# Antibody substitutions against a Cro/Cl family regulator

The target is a Cro/Cl family transcriptional regulator from Burkholderiales.

Target sequence: MMIKYIPVIAMSMLSLSAMAVQKDITVVADVDPTLELLQPDGSALPSTLRLSYVPGSGLQKQSVQTKIFSNDASRDLQVRLAVEPQLVSVTNTSAEPIPLSVAYGGKELNVTPITIKASDVFTDASATSTTNMPLEIKPSKASVITTAGSYQGVVSIVLTQAAKAVAPPSK

Starting Fv, numbered sequentially along each chain: VH: EVQLQQSGAELVKPGASVKLSCKASGYTFTEGFMYWVKQRPGQGPEWIGEIYPSRGDTKFNEKFKSKATLTVDKSSSTAYIQLSSLTSEDSAVYYCSSDYYDFKTSHYDYYWGQGTTLTVSS VL: DVVMTQTPKFLLVSAGDRVTITCKASQSVNYFLAWYQQKPGQSPKLLIYYASNRATGVPDRFTGSGYGTDFTFTISAVQAEDLAVYFCQQDYSSVYTFGGGTKLEIK

Structure prediction before any mutation:
Amino acid sequence: MMIKYIPVIAMSMLSLSAMAVQKDITVVADVDPTLELLQPDGSALPSTLRLSYVPGSGLQKQSVQTKIFSNDASRDLQVRLAVEPQLVSVTNTSAEPIPLSVAYGGKELNVTPITIKASDVFTDASATSTTNMPLEIKPSKASVITTAGSYQGVVSIVLTQAAKAVAPPSK
Amino acid sequence: EVQLQQSGAELVKPGASVKLSCKASGYTFTEGFMYWVKQRPGQGPEWIGEIYPSRGDTKFNEKFKSKATLTVDKSSSTAYIQLSSLTSEDSAVYYCSSDYYDFKTSHYDYYWGQGTTLTVSS
Amino acid sequence: DVVMTQTPKFLLVSAGDRVTITCKASQSVNYFLAWYQQKPGQSPKLLIYYASNRATGVPDRFTGSGYGTDFTFTISAVQAEDLAVYFCQQDYSSVYTFGGGTKLEIK
Repeated sequence: MMIKYIPVIAMSMLSLSAMAVQKDITVVADVDPTLELLQPDGSALPSTLRLSYVPGSGLQKQSVQTKIFSNDASRDLQVRLAVEPQLVSVTNTSAEPIPLSVAYGGKELNVTPITIKASDVFTDASATSTTNMPLEIKPSKASVITTAGSYQGVVSIVLTQAAKAVAPPSK
Repeated sequence: EVQLQQSGAELVKPGASVKLSCKASGYTFTEGFMYWVKQRPGQGPEWIGEIYPSRGDTKFNEKFKSKATLTVDKSSSTAYIQLSSLTSEDSAVYYCSSDYYDFKTSHYDYYWGQGTTLTVSS
Repeated sequence: DVVMTQTPKFLLVSAGDRVTITCKASQSVNYFLAWYQQKPGQSPKLLIYYASNRATGVPDRFTGSGYGTDFTFTISAVQAEDLAVYFCQQDYSSVYTFGGGTKLEIK
């Protein structure tokens, strides 16, 4: 009796295991003590984002709305990635990594810092947070995943506050 | 102000190749993707692919992977599409496009070039 | 590829009419759905992104809604300058795809 149901259970488990592709992205932010990277309502970002995979369509992207909370709306912000992000199979070590792209406020990030001008993102000098800035994560290359399995990756964002401008001495 | 200025119309014979250009200004070229779109008369657009100028990474609609080659020249902020083995099916308007996010309004604007008309005539 | 089925293909309306256009995706595209306006001889212009957000400078009469597979675009009171082809586009999947378009004419 147990043998008659094993093929069905094994077939269901094999189908689920063979078709199930889990893609969890951990977002880590290294943020100056004067700054916070939060959702617009002030809650923490989700620590894990999941990219969906659809056979034939590939990996789907994910987005989270954010704001940067700052103690000084006159100071520019710098943002970069600590390392180039990728998804790596944790179930098959021979699978090719899947490189990711990360866009913040519509600007693609990499390991070279970009500057976000205070005048662009703070409405006035009394602002305590930026306007909304979406964080988007997607595969950076056309990818057909040829190796099933669980994939994990880390997006490490470095966010720093620029030093205050020192006015040159008057004549 | 963001501008995408595309090269002029092309009239080519079947079997030839052509290279179309898209010069970007008003934003940092290496901070966003450049997208390419084909539109034949009376039809909806088709996404050809994209290129990330900072690294040269490309992603294609599989339909166009053997037809199109995407490159950039970072020093001139110019993106290129090369179309090979041209047929009458390649006659279309080709657009470049780039995302722009306006921080002050918290809204996306997607900028499009004016388009380049390619005519492949036997 | 995600197939975007757009209806209707053609609308002839009077100024001031309400226009509704629908777009149905063959699989979920979450909220990653945009609406474009393309006037004769022009490049596409973004009207709506993320299903419901108006792009900068887009009048309030243009609205979008929906999630997953079913999306709606509405012009609340059509004006003569709204004569165009309108189309949806998803950018959720790795291959971006467009609807076939809706030609709007004003009588």

All structures and effects on binding described here are computed by a model, not measured.

## 1. VH E31->D

VH E31, in CDR-H1, packs against target K107 and I114, forms a salt bridge with K107, and shares a backbone hydrogen bond with target E108. Shortening it is predicted to weaken binding greatly, and the mutant has no reliable placement on the target. Aspartate keeps the charge but lacks one methylene, so reach probably matters here.

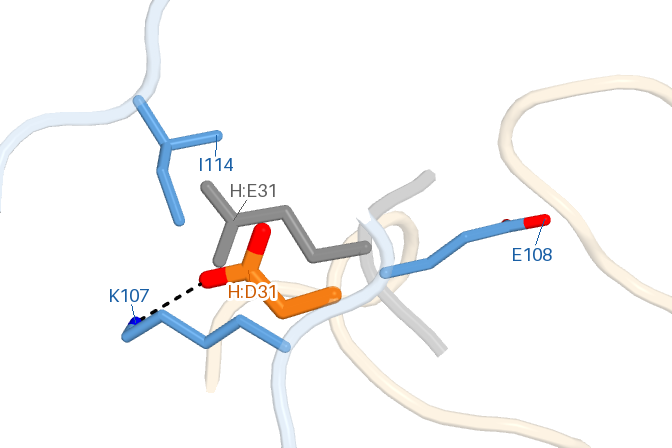
VH E31->D near target K107, E108 and I114, with the old side chain gray, the new one orange and target residues blue. Each close-up shows one of several predicted models, with close polar atoms joined by dashes; a bond that most other predictions lack is treated as absent in the text.

## 2. VH F103->K

VH F103, in CDR-H3, nestles among target G105, K107, I116, D120, V121 and M133, while its backbone hydrogen-bonds to T131. With lysine, predicted affinity is far lower and the model cannot settle on a complex. This largely nonpolar site probably suits a ring better than a charge, especially one that matches target K107.

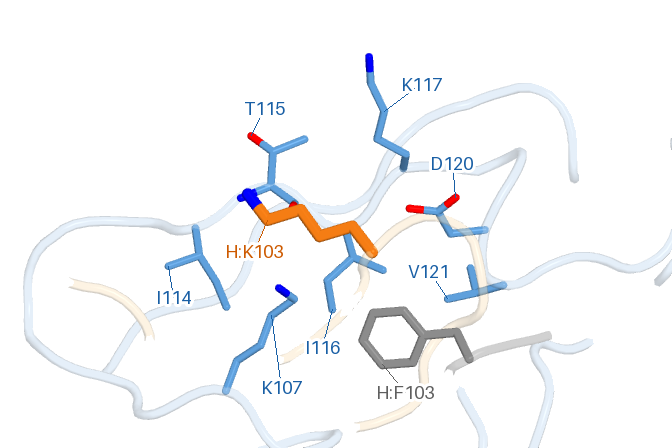
VH F103->K laid onto the parent's pose, near target K107, I116, D120 and V121.

## 3. VH R55->K

VH R55, in CDR-H2, forms a salt bridge with target E84. The lysine mutant is predicted to bind more tightly and becomes the parent sequence. It keeps the same salt bridge, so the contacts do not explain the gain.

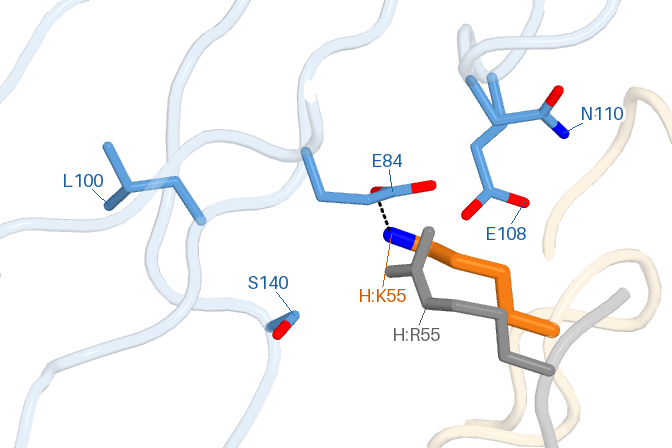
VH R55->K near target E84, E108 and N110.

## 4. VH F33->V + VH Y101->P + VH Y108->E + VL Y92->I

VH F33, in CDR-H1, rests against target A103 and E108. In CDR-H3, VH Y101 covers target G105, N132 and P134 and hydrogen-bonds to the N132 backbone, while VH Y108 also touches P134. VL Y92, in CDR-L3, lies against target Q60 and shares a backbone hydrogen bond with K61.

By the model, this mutant is far less likely to bind, and its position is uncertain. Removing so much aromatic surface is a plausible cause, but no single substitution can be blamed from this result.

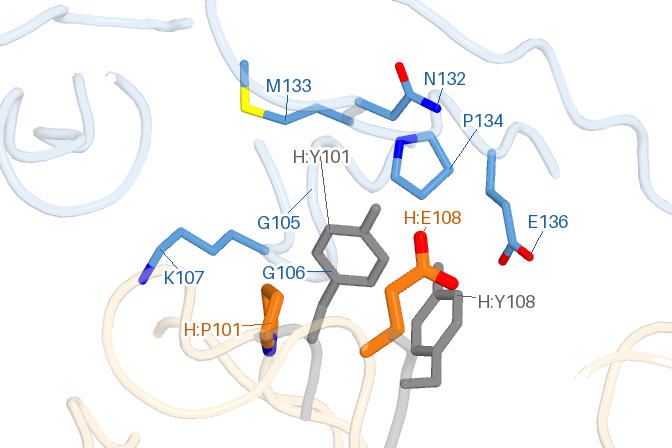
VH Y101->P and VH Y108->E laid onto the parent's pose, near target G105, N132 and P134.

## 5. VL Y92->A

Here the tyrosine beside target Q60 and K61 is replaced alone. Predicted affinity is about the same, and the parent sequence stays. Alanine still touches Q60 and keeps the backbone bond to K61. VL D91, S93 and S94 lose hydrogen bonds to the target, while VL Q27, S28 and Y31 gain others. The ring appears dispensable in this setting, perhaps because the neighbors compensate.

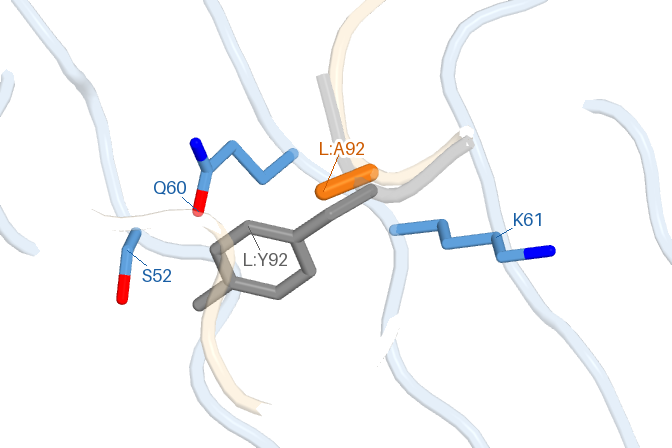
VL Y92->A near target Q60 and K61.

## 6. VH Y108->W

VH Y108 packs against target P134. Tryptophan is predicted to strengthen binding and is carried forward. It keeps P134 and also reaches target G106. Elsewhere, VL Y92 gains packing with target K61 and VL S94 with A142, while VH F33 loses it with target E108. The broader ring probably covers more of the exposed glycine and proline surface.

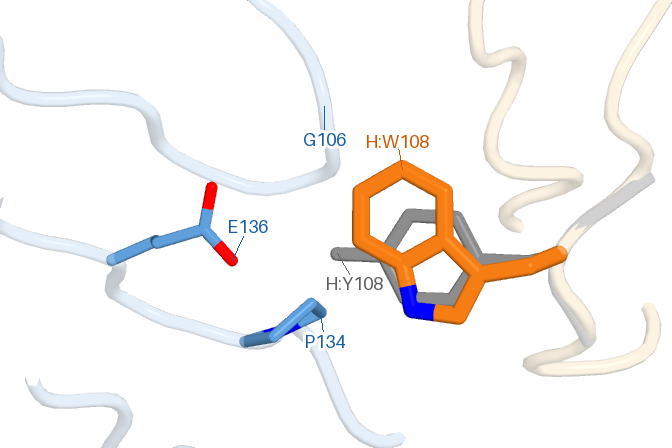
VH Y108->W near target G106 and P134.

## 7. VH Y101->F

VH Y101 now lies across target G105, N132, M133 and P134, with a hydrogen bond to the N132 backbone. Removing its hydroxyl leaves predicted binding essentially unchanged, so the substitution is not kept. Phenylalanine retains G105, M133 and P134, and VH S106 takes up the contact with N132. The ring seems to matter more than the hydrogen bond.

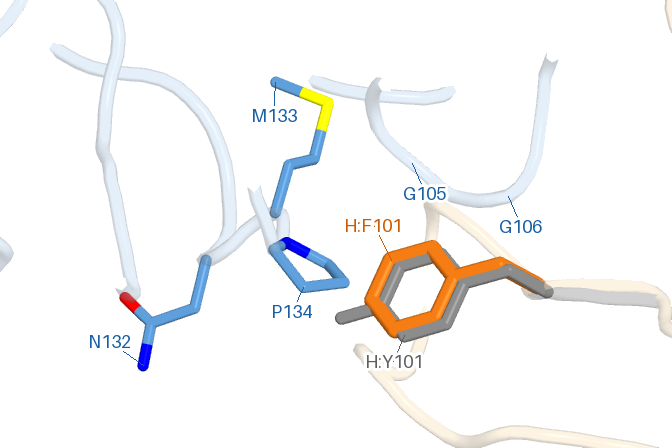
VH Y101->F near target G105, N132, M133 and P134.

## 8. VH F103->R

VH F103 still occupies the site lined by target K107, I116, V121 and M133. In the model, the arginine mutant scores far below the parent sequence and yields no trustworthy complex. Arginine has a flat end that can stack, but like lysine it probably pays heavily for bringing a charge into nonpolar surroundings.

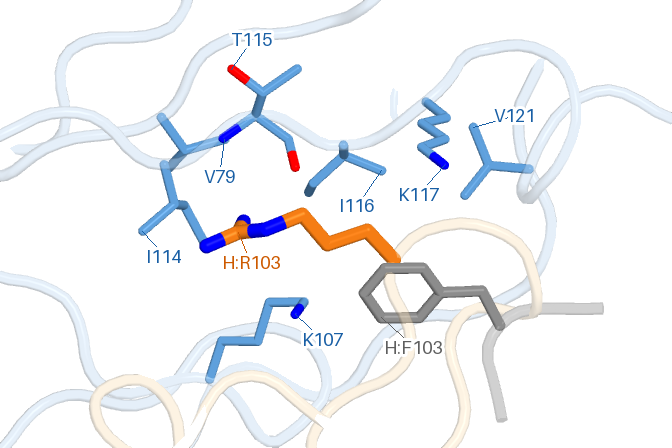
VH F103->R laid onto the parent's pose, near target K107, I116 and V121.

## 9. VH Y101->D

This substitution replaces the ring over target G105, M133 and P134 with a short acid. Predicted affinity is much lower, and the binding arrangement is no longer well defined. Aspartate probably covers little of this patch, where those residues offer no positive charge to pair with it.

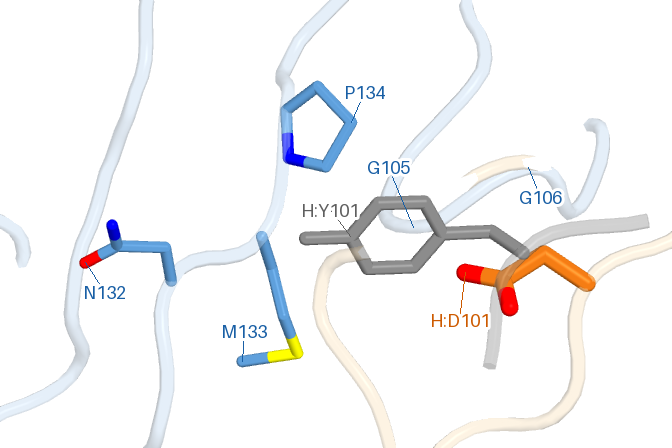
VH Y101->D laid onto the parent's pose, near target G105, M133 and P134.

## 10. VH Y52->S

VH Y52, in CDR-H2, leans on target S101 and E108. Predicted affinity is higher with serine, and this mutant becomes the parent sequence. VH S52 hydrogen-bonds to target E108, as does VH S54. VH F33 gains packing with target E108 and K138, although VL Y96 loses its hydrogen bond to K138. A small hydroxyl side chain probably suits the glutamate better and leaves room for neighbors to approach.

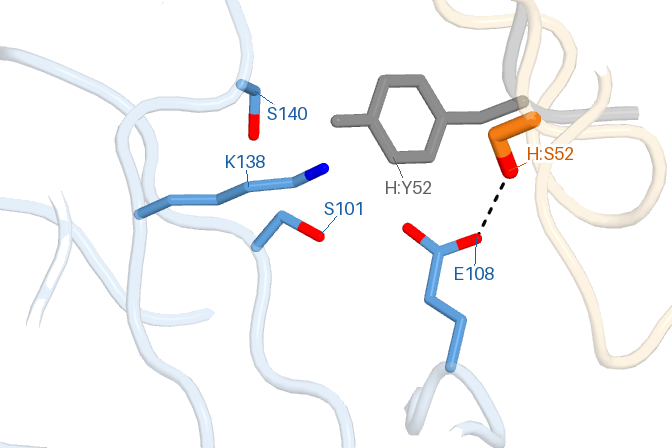
VH Y52->S near target S101, E108 and K138.

## 11. VH D57->Y

VH D57, in CDR-H2, only grazes target S140. The model rates the tyrosine mutant level with the parent sequence, which is retained. The ring spreads over target P99, S140 and K141, but this added contact brings no clear predicted benefit on its own.

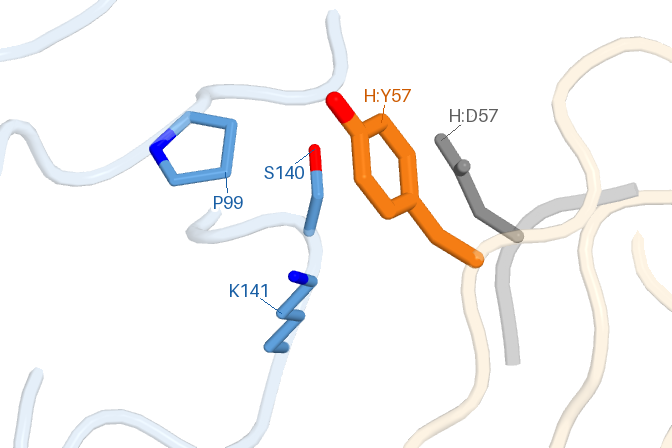
VH D57->Y near target P99, S140 and K141.

## 12. VH Y101->F

This substitution returns in the parent sequence carrying VH S52, where the tyrosine still covers target G105, M133 and P134 and bonds to the N132 backbone. Predicted affinity again holds steady, and the parent is unchanged. As before, the ring keeps most of its packing and VH S106 meets N132, suggesting that the hydroxyl is optional.

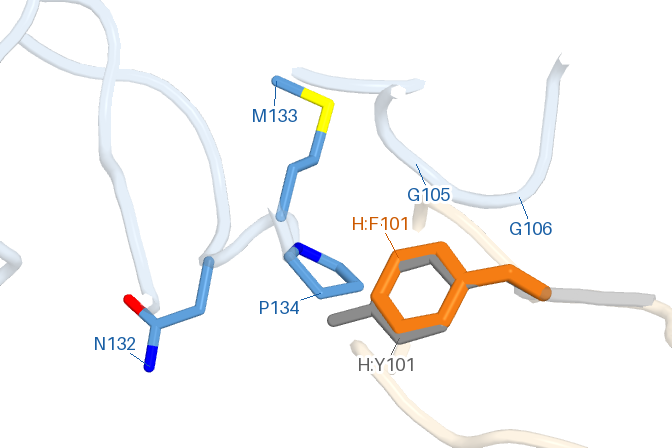
VH Y101->F near target G105, N132, M133 and P134.

## 13. VL S94->D

VL S94, in CDR-L3, hydrogen-bonds to the backbone of target L59 and touches A142. Aspartate makes little difference to predicted binding and is set aside. It bonds instead to the backbone and side chain of target S143, while VH K59 loses contact with A142. The exchange of polar partners appears roughly even.

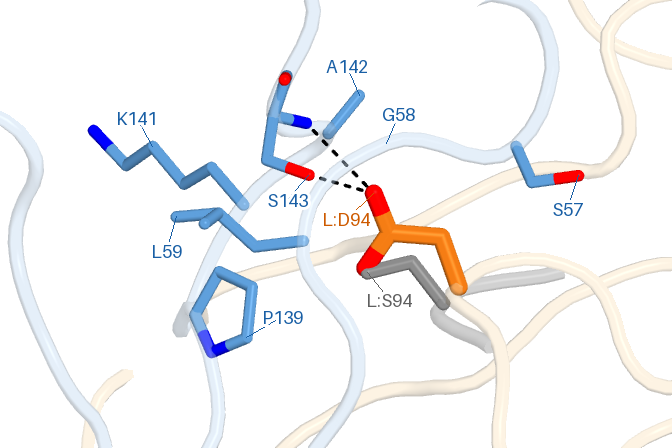
VL S94->D near target L59, A142 and S143.

## 14. VL Y92->L

VL Y92 now packs against both target Q60 and K61, alongside its backbone bond to K61. The leucine mutant is predicted to bind more weakly and is dropped. It keeps Q60 and the backbone bond but loses the K61 packing. VL Q27 also loses a hydrogen bond to Q60, and VL S94 lets go of target L59 and A142. Since alanine was tolerated in an earlier parent, disturbance of the neighbors may matter more than loss of the ring.

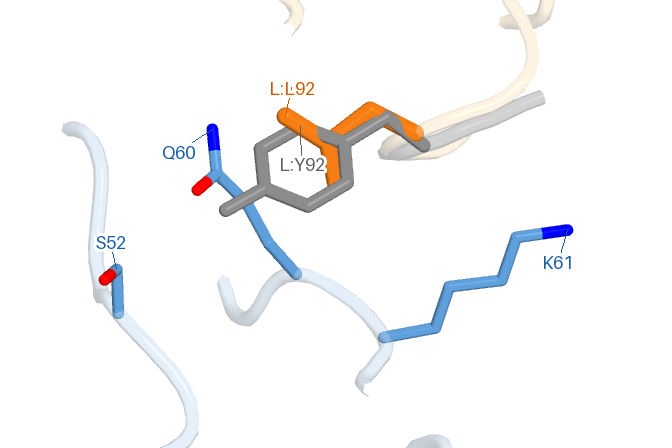
VL Y92->L near target Q60 and K61.

## 15. VH Y101->P

Proline now replaces the ring over target G105, N132, M133 and P134 with no accompanying substitution. Predicted affinity falls far below that of the parent sequence. VH P101 touches only target G105 and G106. VL Y50 reaches target P134 and VL Y96 regains K138, while VL Q27 loses its bond to Q60. Like aspartate, proline probably cannot replace the aromatic cover, and it may also distort CDR-H3.

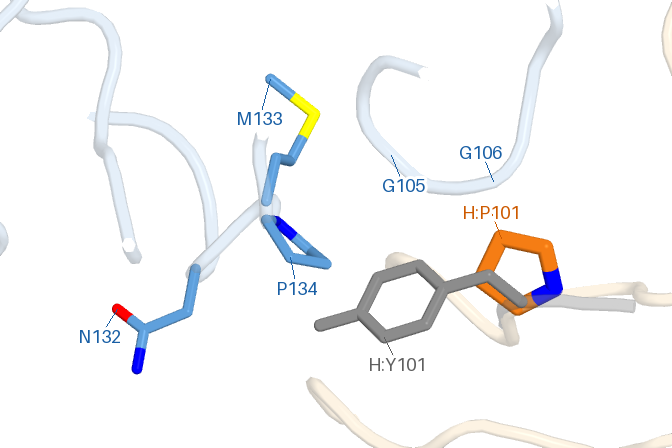
VH Y101->P near target G105, G106, M133 and P134.

## 16. VL Y92->D

An acid replaces the tyrosine that rests on target Q60 and K61. The model finds this mutant much less likely to bind. Aspartate keeps the backbone bond to K61 and both touches and hydrogen-bonds to Q60, but the K61 packing disappears. VL S28 gains a bond to Q60 as VL Q27 loses one. A charge next to VL D91 may be unfavorable, though the contacts do not account for so large a drop.

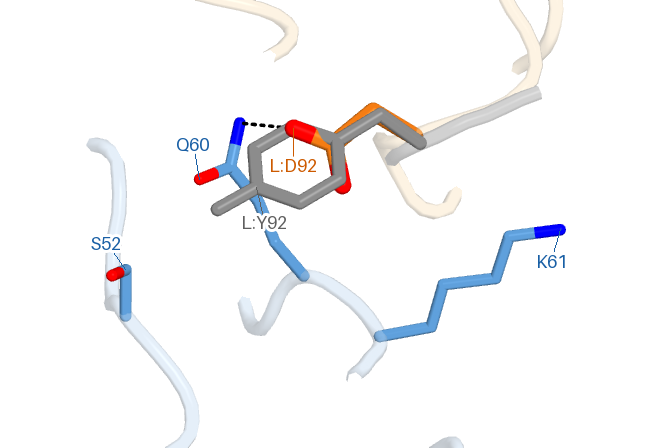
VL Y92->D near target Q60 and K61.

## 17. VH G32->H + VH D57->Y + VH Y101->F + VL S94->D

VH G32, in CDR-H1, just brushes target G106, and VH D57 does the same at S140. VH Y101 covers the target patch around P134 and bonds to the N132 backbone, while VL S94 contacts target L59 and A142.

Together, the substitutions are predicted to strengthen binding, and all are kept. VH H32 hydrogen-bonds to the backbone of target G106, and VH Y57 covers P99, S140 and K141. VH F101 stays on target G105, M133 and P134, with VH S106 against N132. VL D94 touches target A142, bonds to S143 and shares a backbone bond with S57.

Histidine is the only substitution not already seen to be neutral, but it is never tested alone. The gain could come from it or from the combination.

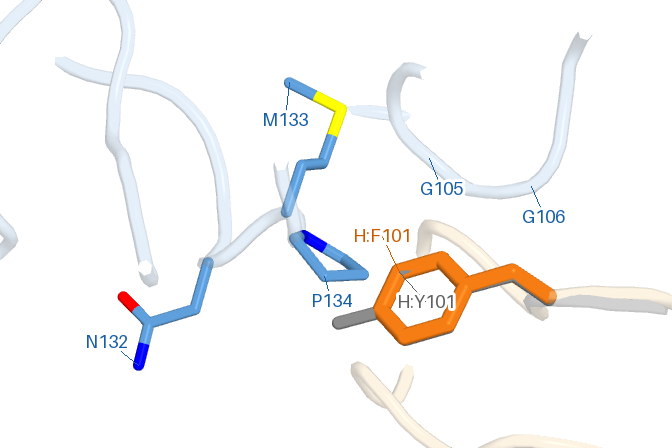
VH Y101->F, one substitution of this mutant, near target G105, M133 and P134.

## The resulting design

The best design carries VH G32->H + Y52->S + R55->K + D57->Y + Y101->F + Y108->W, together with VL S94->D. It is predicted to bind far more tightly than the starting Fv, with a confidently modelled interface.

Final sequence: VH: EVQLQQSGAELVKPGASVKLSCKASGYTFTEHFMYWVKQRPGQGPEWIGEISPSKGYTKFNEKFKSKATLTVDKSSSTAYIQLSSLTSEDSAVYYCSSDYFDFKTSHWDYYWGQGTTLTVSS VL: DVVMTQTPKFLLVSAGDRVTITCKASQSVNYFLAWYQQKPGQSPKLLIYYASNRATGVPDRFTGSGYGTDFTFTISAVQAEDLAVYFCQQDYSDVYTFGGGTKLEIK

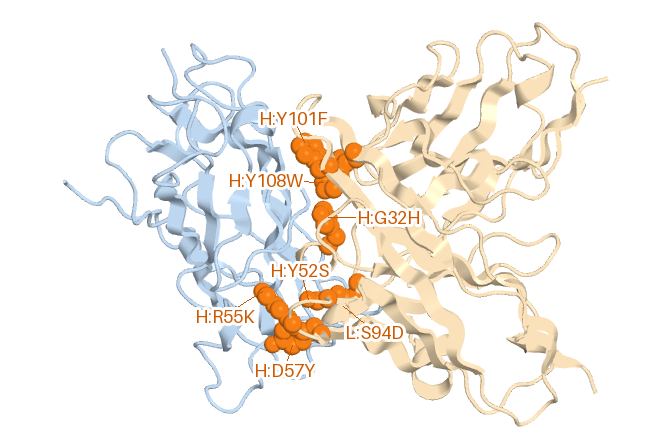
The final complex, with the target pale blue, the binder pale orange and side chains that differ from the start as orange spheres.

## What the predictions favor

The predictions favor an aromatic CDR-H3. Phenylalanine at VH 103 fills the site around target I116, V121 and M133. Phenylalanine or tyrosine at VH 101 and tryptophan at VH 108 cover target G105, G106 and P134.

Around this core, the model prefers glutamate at VH 31 for target K107, a small serine at VH 52 for target E108, and lysine at VH 55 for target E84. VL Y92 holds target Q60 and K61 partly through its backbone, and alanine is the only replacement seen to be tolerated. VH H32, VH Y57 and VL D94 add contacts, but show a predicted benefit only in the combined mutant. The salt bridges from VH E50 to target K138 and from VL D91 to target K61 appear in both the starting and final models, though neither is tested.

The predictions argue against positive charge at VH 103, aspartate or proline at VH 101, a shorter acid at VH 31, and leucine or aspartate at VL 92.